Residue replacements in a minibinder against a PII-like signaling protein

The target is a bacterial PII-like signaling protein.

Target sequence: MNGYQVTFFTQQDRRHHGKPLADWLMLLAGELGLRGATLIPASEGIGHHHRFHSAHFFELADQPLSVVIAVTAEECDRLFDRLKSEDVRIFYIKTAIEFGVLGNESA

Starting binder sequence: SNEIIVGNIENPDDPVSLQKLVDEYKDELKKIIKVLDKLEAAGGNSKKLKKELKKLAKDLIKKMKKKYPKQFNDDDPGMLFIIYQMILRLQ

Backbone model:
Amino acid sequence: MNGYQVTFFTQQDRRHHGKPLADWLMLLAGELGLRGATLIPASEGIGHHHRFHSAHFFELADQPLSVVIAVTAEECDRLFDRLKSEDVRIFYIKTAIEFGVLGNESA
Amino acid sequence: SNEIIVGNIENPDDPVSLQKLVDEYKDELKKIIKVLDKLEAAGGNSKKLKKELKKLAKDLIKKMKKKYPKQFNDDDPGMLFIIYQMILRLQ
Repeated sequence: MNGYQVTFFTQQDRRHHGKPLADWLMLLAGELGLRGATLIPASEGIGHHHRFHSAHFFELADQPLSVVIAVTAEECDRLFDRLKSEDVRIFYIKTAIEFGVLGNESA
Repeated sequence: SNEIIVGNIENPDDPVSLQKLVDEYKDELKKIIKVLDKLEAAGGNSKKLKKELKKLAKDLIKKMKKKYPKQFNDDDPGMLFIIYQMILRLQ
């Protein structure tokens, strides 16, 4: 299926409605029936020889976190509409992706 | 399209292209990469280079907020993520 990968950037101390914002986002993803939500510490670098760069760059931040969500266009609209109605301020990147399940669905 | 879009949920209708940001701040990003390379060569053991990295990141954040005040705000650690995404794309 076609859609978007949306990566939200926050930190552990950021809160929304008395919850850590990243945890609240994970709960919201479940409420909306989204299936591709993952919480990632920022120290989980990408790029095989640039792991040293990401580790030292993110020493500048206090416990940085990201939440990665795979959505269809319709799900993305519902997610963003809900976040806007909640007055959530959060940075994101959005990129077009193709996603799906290969083989047997895991339980 | 494969374009990477950068935004803030407060203003979701005003996203900016990650590639546009990379092109605009290329010189600043290169300075940050040079410091990261020097830190790697020193095994991460230089307080001077860590202070320089912090200054360069802070100065770039200031420039980005001045040019894109709707998309970027003051003192948000999330801007470090955006800068690192720009670094990854430049490389």

All structures and outcomes here are computed estimates that await experimental testing.

The first step puts glutamine in place of Phe81, in the binder's third helix, and the modelled interaction gets stronger. Phenylalanine packs against target Phe9, Ala42, Phe58, Pro64 and Leu65. Glutamine keeps most of that packing and adds hydrogen bonds to the backbone of target Thr10 and Leu65. This largely hydrophobic pocket appears to reward a side chain that also satisfies its polar backbone groups. Gln81 enters the working design.

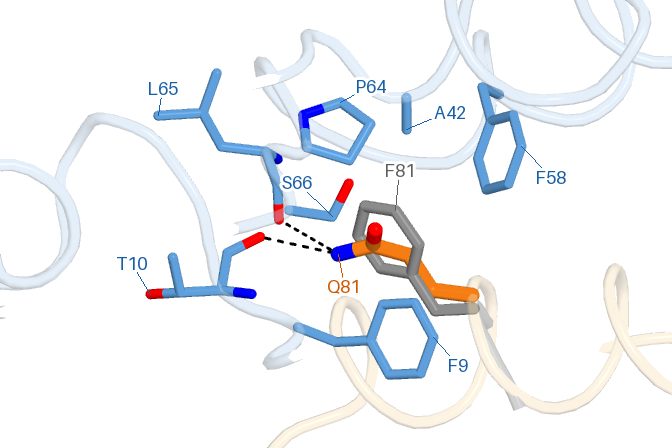
Glutamine (orange) in place of binder Phe81 (gray), with target residues including Phe9, Thr10, Phe58 and Leu65 in blue. Throughout, dashed lines are the polar contacts of just the one model drawn; the description keeps to bonds found in a majority of the models.

The next step combines glutamate in place of Lys48, tyrosine in place of Gln81 and phenylalanine in place of Tyr84. The modelled interface deteriorates. Position 48, in the second helix, has no lasting target contact either way. Tyr81 lacks glutamine's hydrogen bonds here, while Phe84 keeps its packing but has no hydroxyl to bond with the backbone of target Ser54. Either loss could contribute, and the set is dropped.

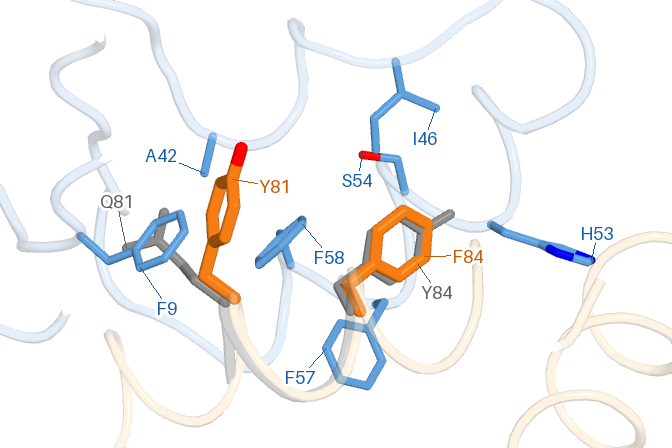
Tyrosine in place of binder Gln81 and phenylalanine in place of Tyr84, with target Phe9, Ser54, Phe57 and Phe58.

With methionine in place of Ile87, in the third helix, the modelled interaction is essentially unchanged. The longer side chain rests against target Phe57, which isoleucine only grazes. However, binder Tyr84 loses its contacts with target His53 and Ser54, and binder Val6 leaves target Ile93. The gain and losses may cancel, and Ile87 stays.

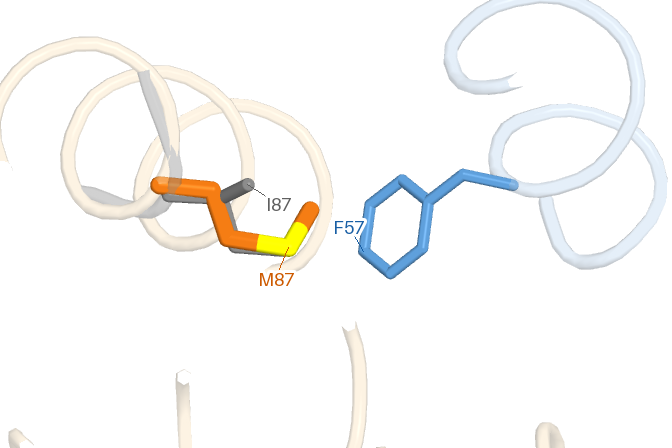
Methionine in place of binder Ile87, with target Phe57.

Alanine in place of Ile9, in the loop after the binder's strand, makes the modelled interaction stronger. Isoleucine touches target Phe8, Phe80, Leu83, Lys84, Ile90 and Tyr92. Alanine keeps only the packing on Phe80 and Leu83, along with the backbone hydrogen bond to Ile90, and binder Asn8 gains a bond to that same residue's backbone. Reduced packing does not itself explain a gain, but a smaller side chain may let the strand settle more comfortably. Ala9 is carried forward.

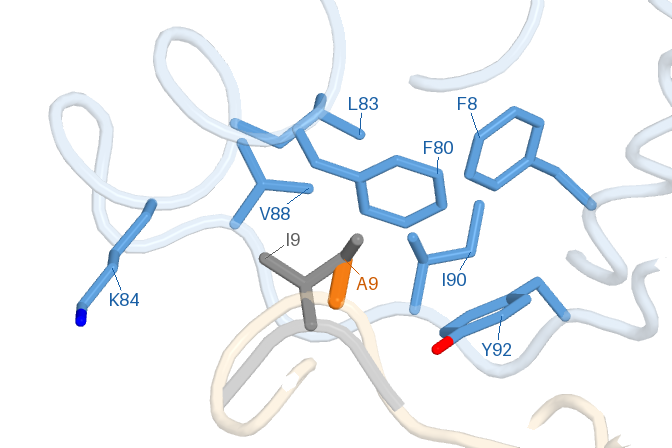
Alanine in place of binder Ile9, with target Phe80, Leu83, Ile90 and Tyr92.

Aspartate in place of Glu10, in the same loop, leaves the modelled interface about level. Both acids lie against target Arg89 and share a backbone hydrogen bond with target Val88. The shorter aspartate also forms a salt bridge to Arg89, perhaps too exposed to solvent to add much. The working design keeps Glu10.

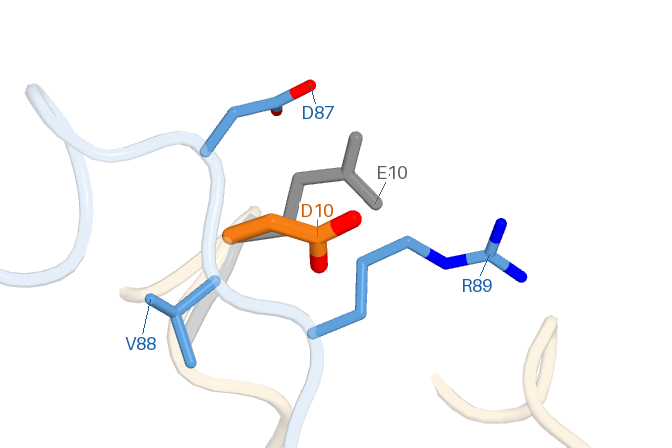
Aspartate in place of binder Glu10, with target Asp87, Val88 and Arg89.

When isoleucine goes in place of Gln81, the modelled interaction gets weaker. Packing against target Phe9, Phe58 and Pro64 survives, but a hydrocarbon side chain cannot hydrogen bond to the backbone of Thr10 or Leu65. This supports the idea that the pocket needs a polar partner, and glutamine stays.

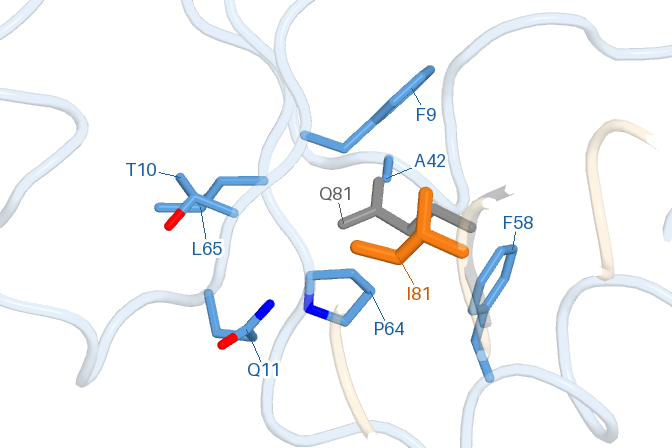
Isoleucine in place of binder Gln81, with target Phe9, Thr10, Pro64 and Leu65.

Tyrosine in place of Gln81, now on its own, also weakens the modelled interaction. This time tyrosine does bond to the backbone of target Thr10 and Leu65, and it adds packing on Thr10 and Ile46. Hydrogen bonding alone is therefore insufficient. The contacts show no obvious fault, though a rigid ring may fit less easily than glutamine's slim, flexible chain. Gln81 is retained.

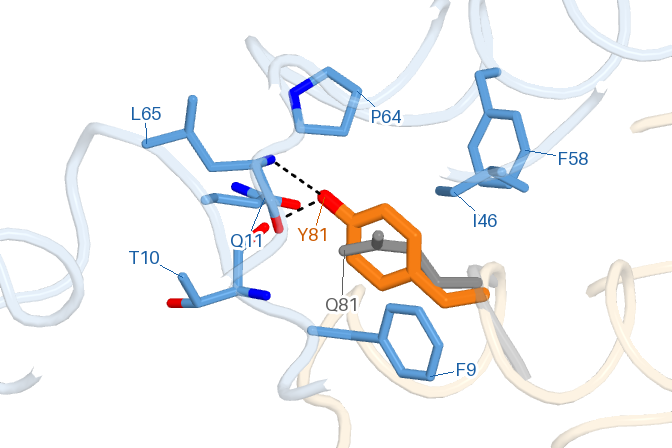
Tyrosine in place of binder Gln81, with target Thr10, Ile46, Phe58 and Leu65.

Leucine in place of Ile5, aspartate in place of Glu10 and methionine in place of Ile87 together leave the modelled interaction much as it was. Leu5, on the strand, keeps the backbone hydrogen bond to target Lys94 but no longer packs against it. Asp10 again pairs with target Arg89, and Met87 again reaches target Phe57 as binder Tyr84 loses contact with His53 and Ser54. Those two replacements were also neutral separately. None is adopted.

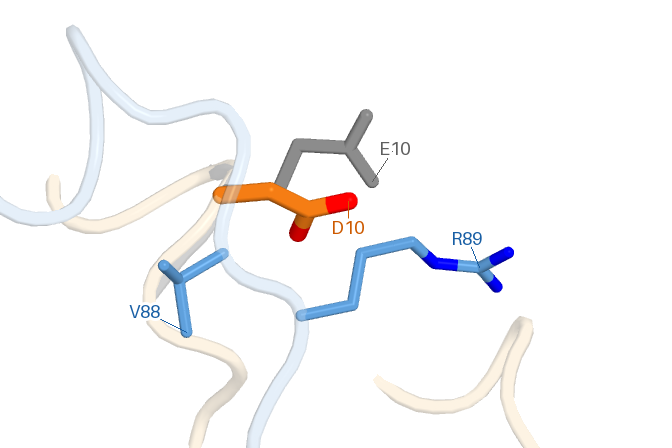
Aspartate in place of binder Glu10, with target Val88 and Arg89.

The following step brings leucine in place of Asn8, aspartate in place of Glu10 and threonine in place of Pro77, and the modelled interface improves. On the strand, Leu8 gives up asparagine's hydrogen bond to target Ile90 and lies across Arg89, Ile90 and Phe91. Asp10 gains the salt bridge to Arg89 but loses the backbone bond to Val88. In the third helix, where proline meets only target Gln11, Thr77 also reaches Ala61 and Pro64 and hydrogen bonds to the backbone of Asp62. Since Asp10 was neutral alone, the other replacements are likelier sources of the gain, though their shares cannot be separated. All three join the working design.

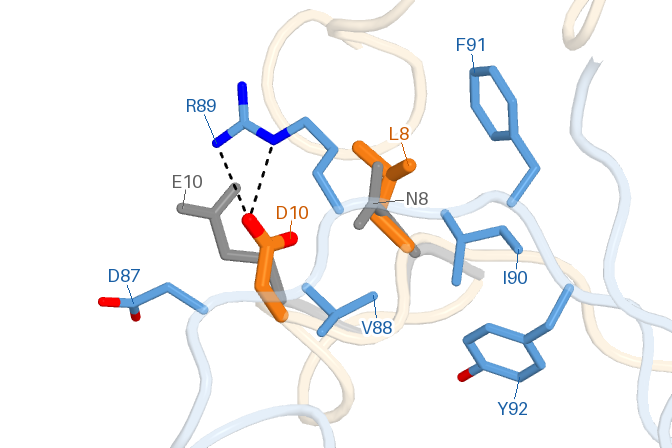
Leucine in place of binder Asn8 and aspartate in place of Glu10, with target Val88, Arg89, Ile90 and Phe91.

With lysine in place of Ile4, just before the binder's strand, the modelled interaction becomes much weaker. Both side chains pack on target Ile93 and Thr95, and the small rearrangements elsewhere do not explain so large a drop. A charged, flexible residue may be poorly suited to covering this partly hydrophobic strand surface. Ile4 remains.

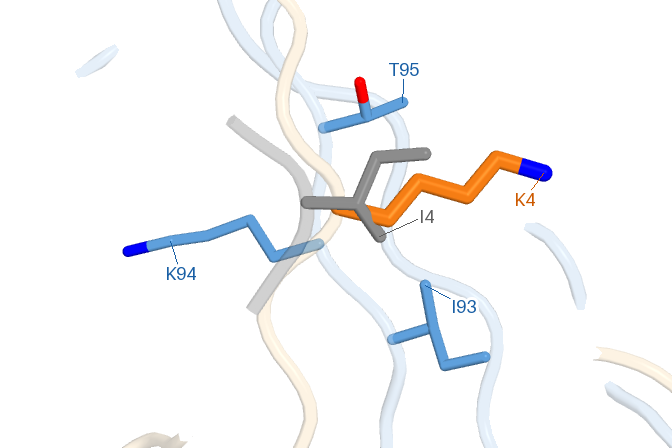
Lysine in place of binder Ile4, with target Ile93, Lys94 and Thr95.

Next come phenylalanine in place of Leu8, aspartate in place of Glu40 and alanine in place of Thr77. The modelled interface deteriorates sharply. Phe8 covers the same target residues as leucine. In the first helix, Asp40 stays against target Phe52 but hydrogen bonds to His56 instead of His49. Ala77 loses the bond to target Asp62 and the packing on Ala61 and Pro64, and scarcely reaches Gln11. That is the most visible loss, but it is not isolated, and the whole set is discarded.

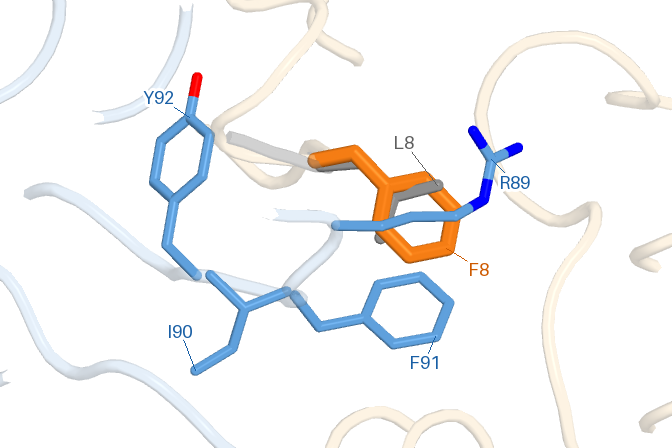
Phenylalanine in place of binder Leu8, with target Arg89, Ile90 and Phe91.

Asparagine in place of Leu8, phenylalanine in place of Gln81 and valine in place of Gln85 make the modelled interaction far weaker. Asn8 regains its bond to the backbone of target Ile90. Phe81 touches more of its pocket but forfeits the hydrogen bond to target Thr10, consistent with the first step. Val85, in the third helix, keeps target Ile93 and loses Phe9. The cost may be shared, and the working design stands.

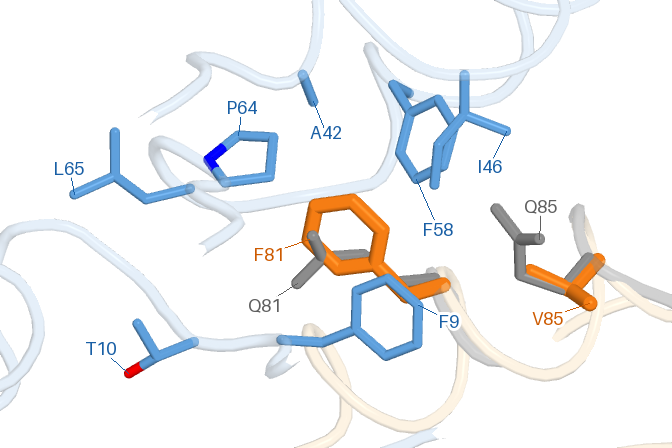
Phenylalanine in place of binder Gln81 and valine in place of Gln85, with target Phe9, Thr10, Phe58 and Pro64.

The step with arginine in place of Tyr84 weakens the modelled interaction. Tyrosine packs on target His53, Ser54, Phe57 and Phe58 and bonds to the Ser54 backbone. Arginine still meets both phenylalanines and makes a different bond to Ser54, but no longer packs on His53 or Ser54. Similar losses were tolerated alongside Met87, so the problem may be the exchange of a ring for a charge among aromatic neighbours. Tyr84 is kept.

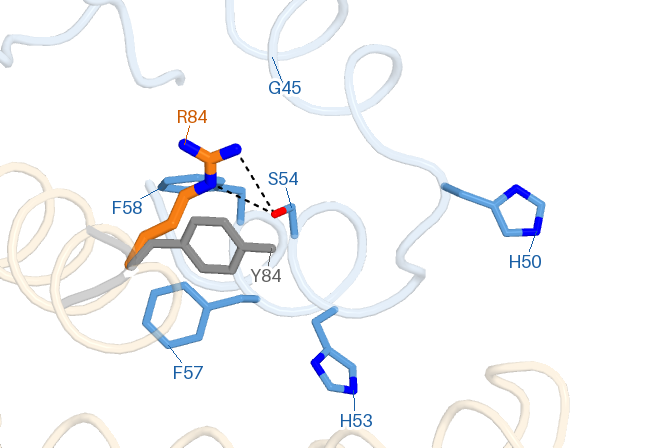
Arginine in place of binder Tyr84, with target His53, Ser54, Phe57 and Phe58.

Leucine in place of Pro12, in the loop beyond the strand, produces no clear change in the modelled interface. Proline rests on target Lys84, whereas leucine contacts Phe80 and Tyr92. The new hydrophobic packing may only make up for the lost contact and loop rigidity. Pro12 stays.

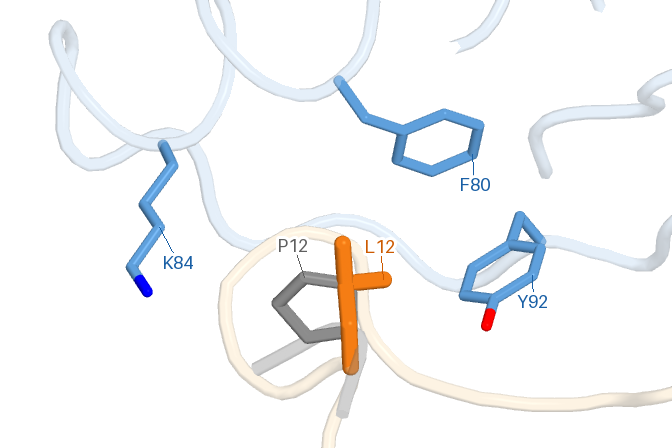
Leucine in place of binder Pro12, with target Phe80, Lys84 and Tyr92.

With serine in place of Asp37, glycine in place of Leu53 and tyrosine in place of Gln85, the modelled interaction gets weaker. Ser37, in the first helix, loses the hydrogen bond to target His53. Gly53, in the second, gives up packing on target Phe57 and Leu60, and glycine also tends to destabilize helices. Tyr85 keeps target Phe9 and Ile93 and adds Ile46. Any benefit there seems outweighed, and none of these replacements is carried forward.

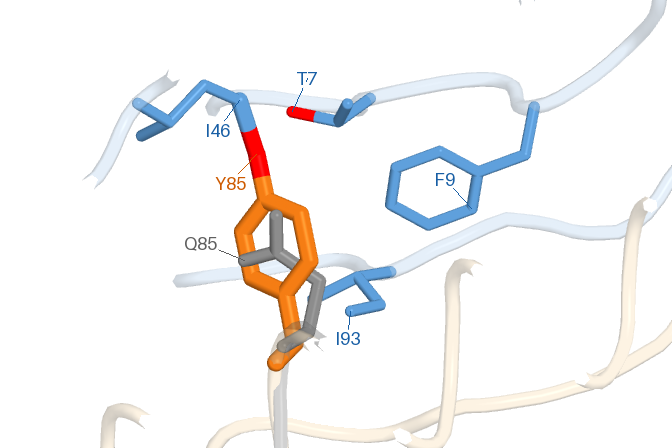
Tyrosine in place of binder Gln85, with target Phe9, Ile46 and Ile93.

Another step puts tryptophan in place of Gly7, tyrosine in place of Ile32 and serine in place of Thr77. The modelled interface deteriorates substantially. Trp7 loses the backbone hydrogen bond to target Tyr92, suggesting that its bulk disturbs the strand pairing. Tyr32, in the first helix, still meets target Phe57, but binder Leu36 and Leu53 lose contact with it. Ser77 only brushes the target and, despite its hydroxyl, lacks the bond to Asp62. No single cause can be assigned, and the set is rejected.

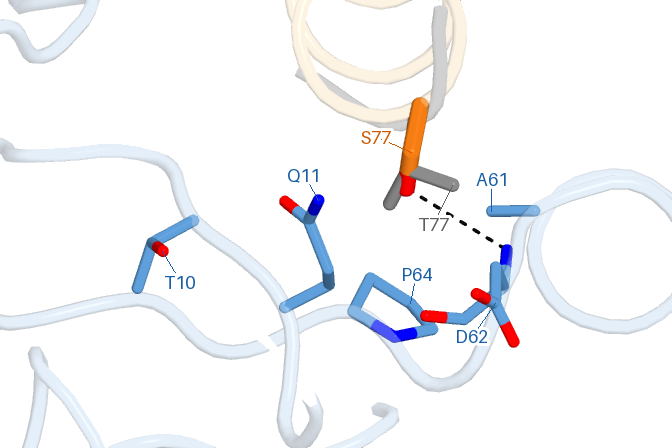
Serine in place of binder Thr77, with target Gln11, Ala61, Asp62 and Pro64.

The best design overall carries Leu8, Ala9, Asp10, Thr77 and Gln81. Its modelled interaction is much stronger than the starting binder's, and its interface is predicted with confidence.

Final binder sequence: SNEIIVGLADNPDDPVSLQKLVDEYKDELKKIIKVLDKLEAAGGNSKKLKKELKKLAKDLIKKMKKKYPKQFNDDDTGMLQIIYQMILRLQ

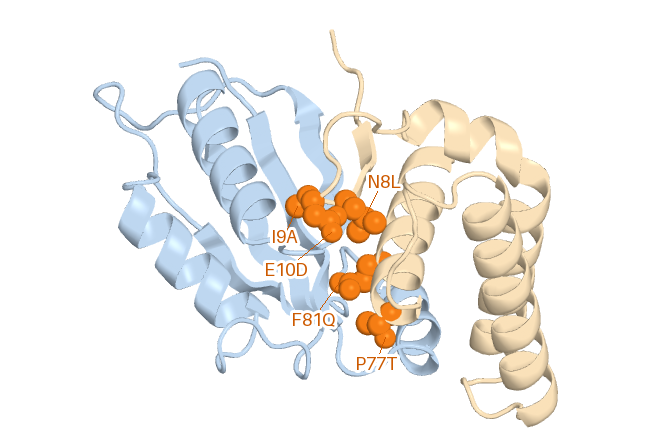
The whole final complex, with the target in pale blue, the binder in pale orange and side chains that differ from the start as orange spheres.

The predictions favor a binder that pairs its backbone with target Ile90, Tyr92 and Lys94. Along this stretch of the binder, they prefer hydrophobic isoleucine to lysine at position 4 and small alanine to isoleucine at 9. Glycine at 7 and leucine at 8 look suitable, though both were tested only in combinations. Either acid serves at 10, beside target Arg89.

On the helices, the predictions favor keeping binder Ile32, Leu36, Leu53, Leu80 and Ile83 as hydrophobic cover for target Phe57, with aromatic Tyr84 alongside. Position 81 does best with glutamine, which both packs and bonds to the target backbone, and threonine at 77 appears to play a similar role. The changes to avoid are positive charge at 4 or 84, rings or purely hydrophobic side chains at 81 and, less certainly, bulk at 7 or a smaller residue at 77.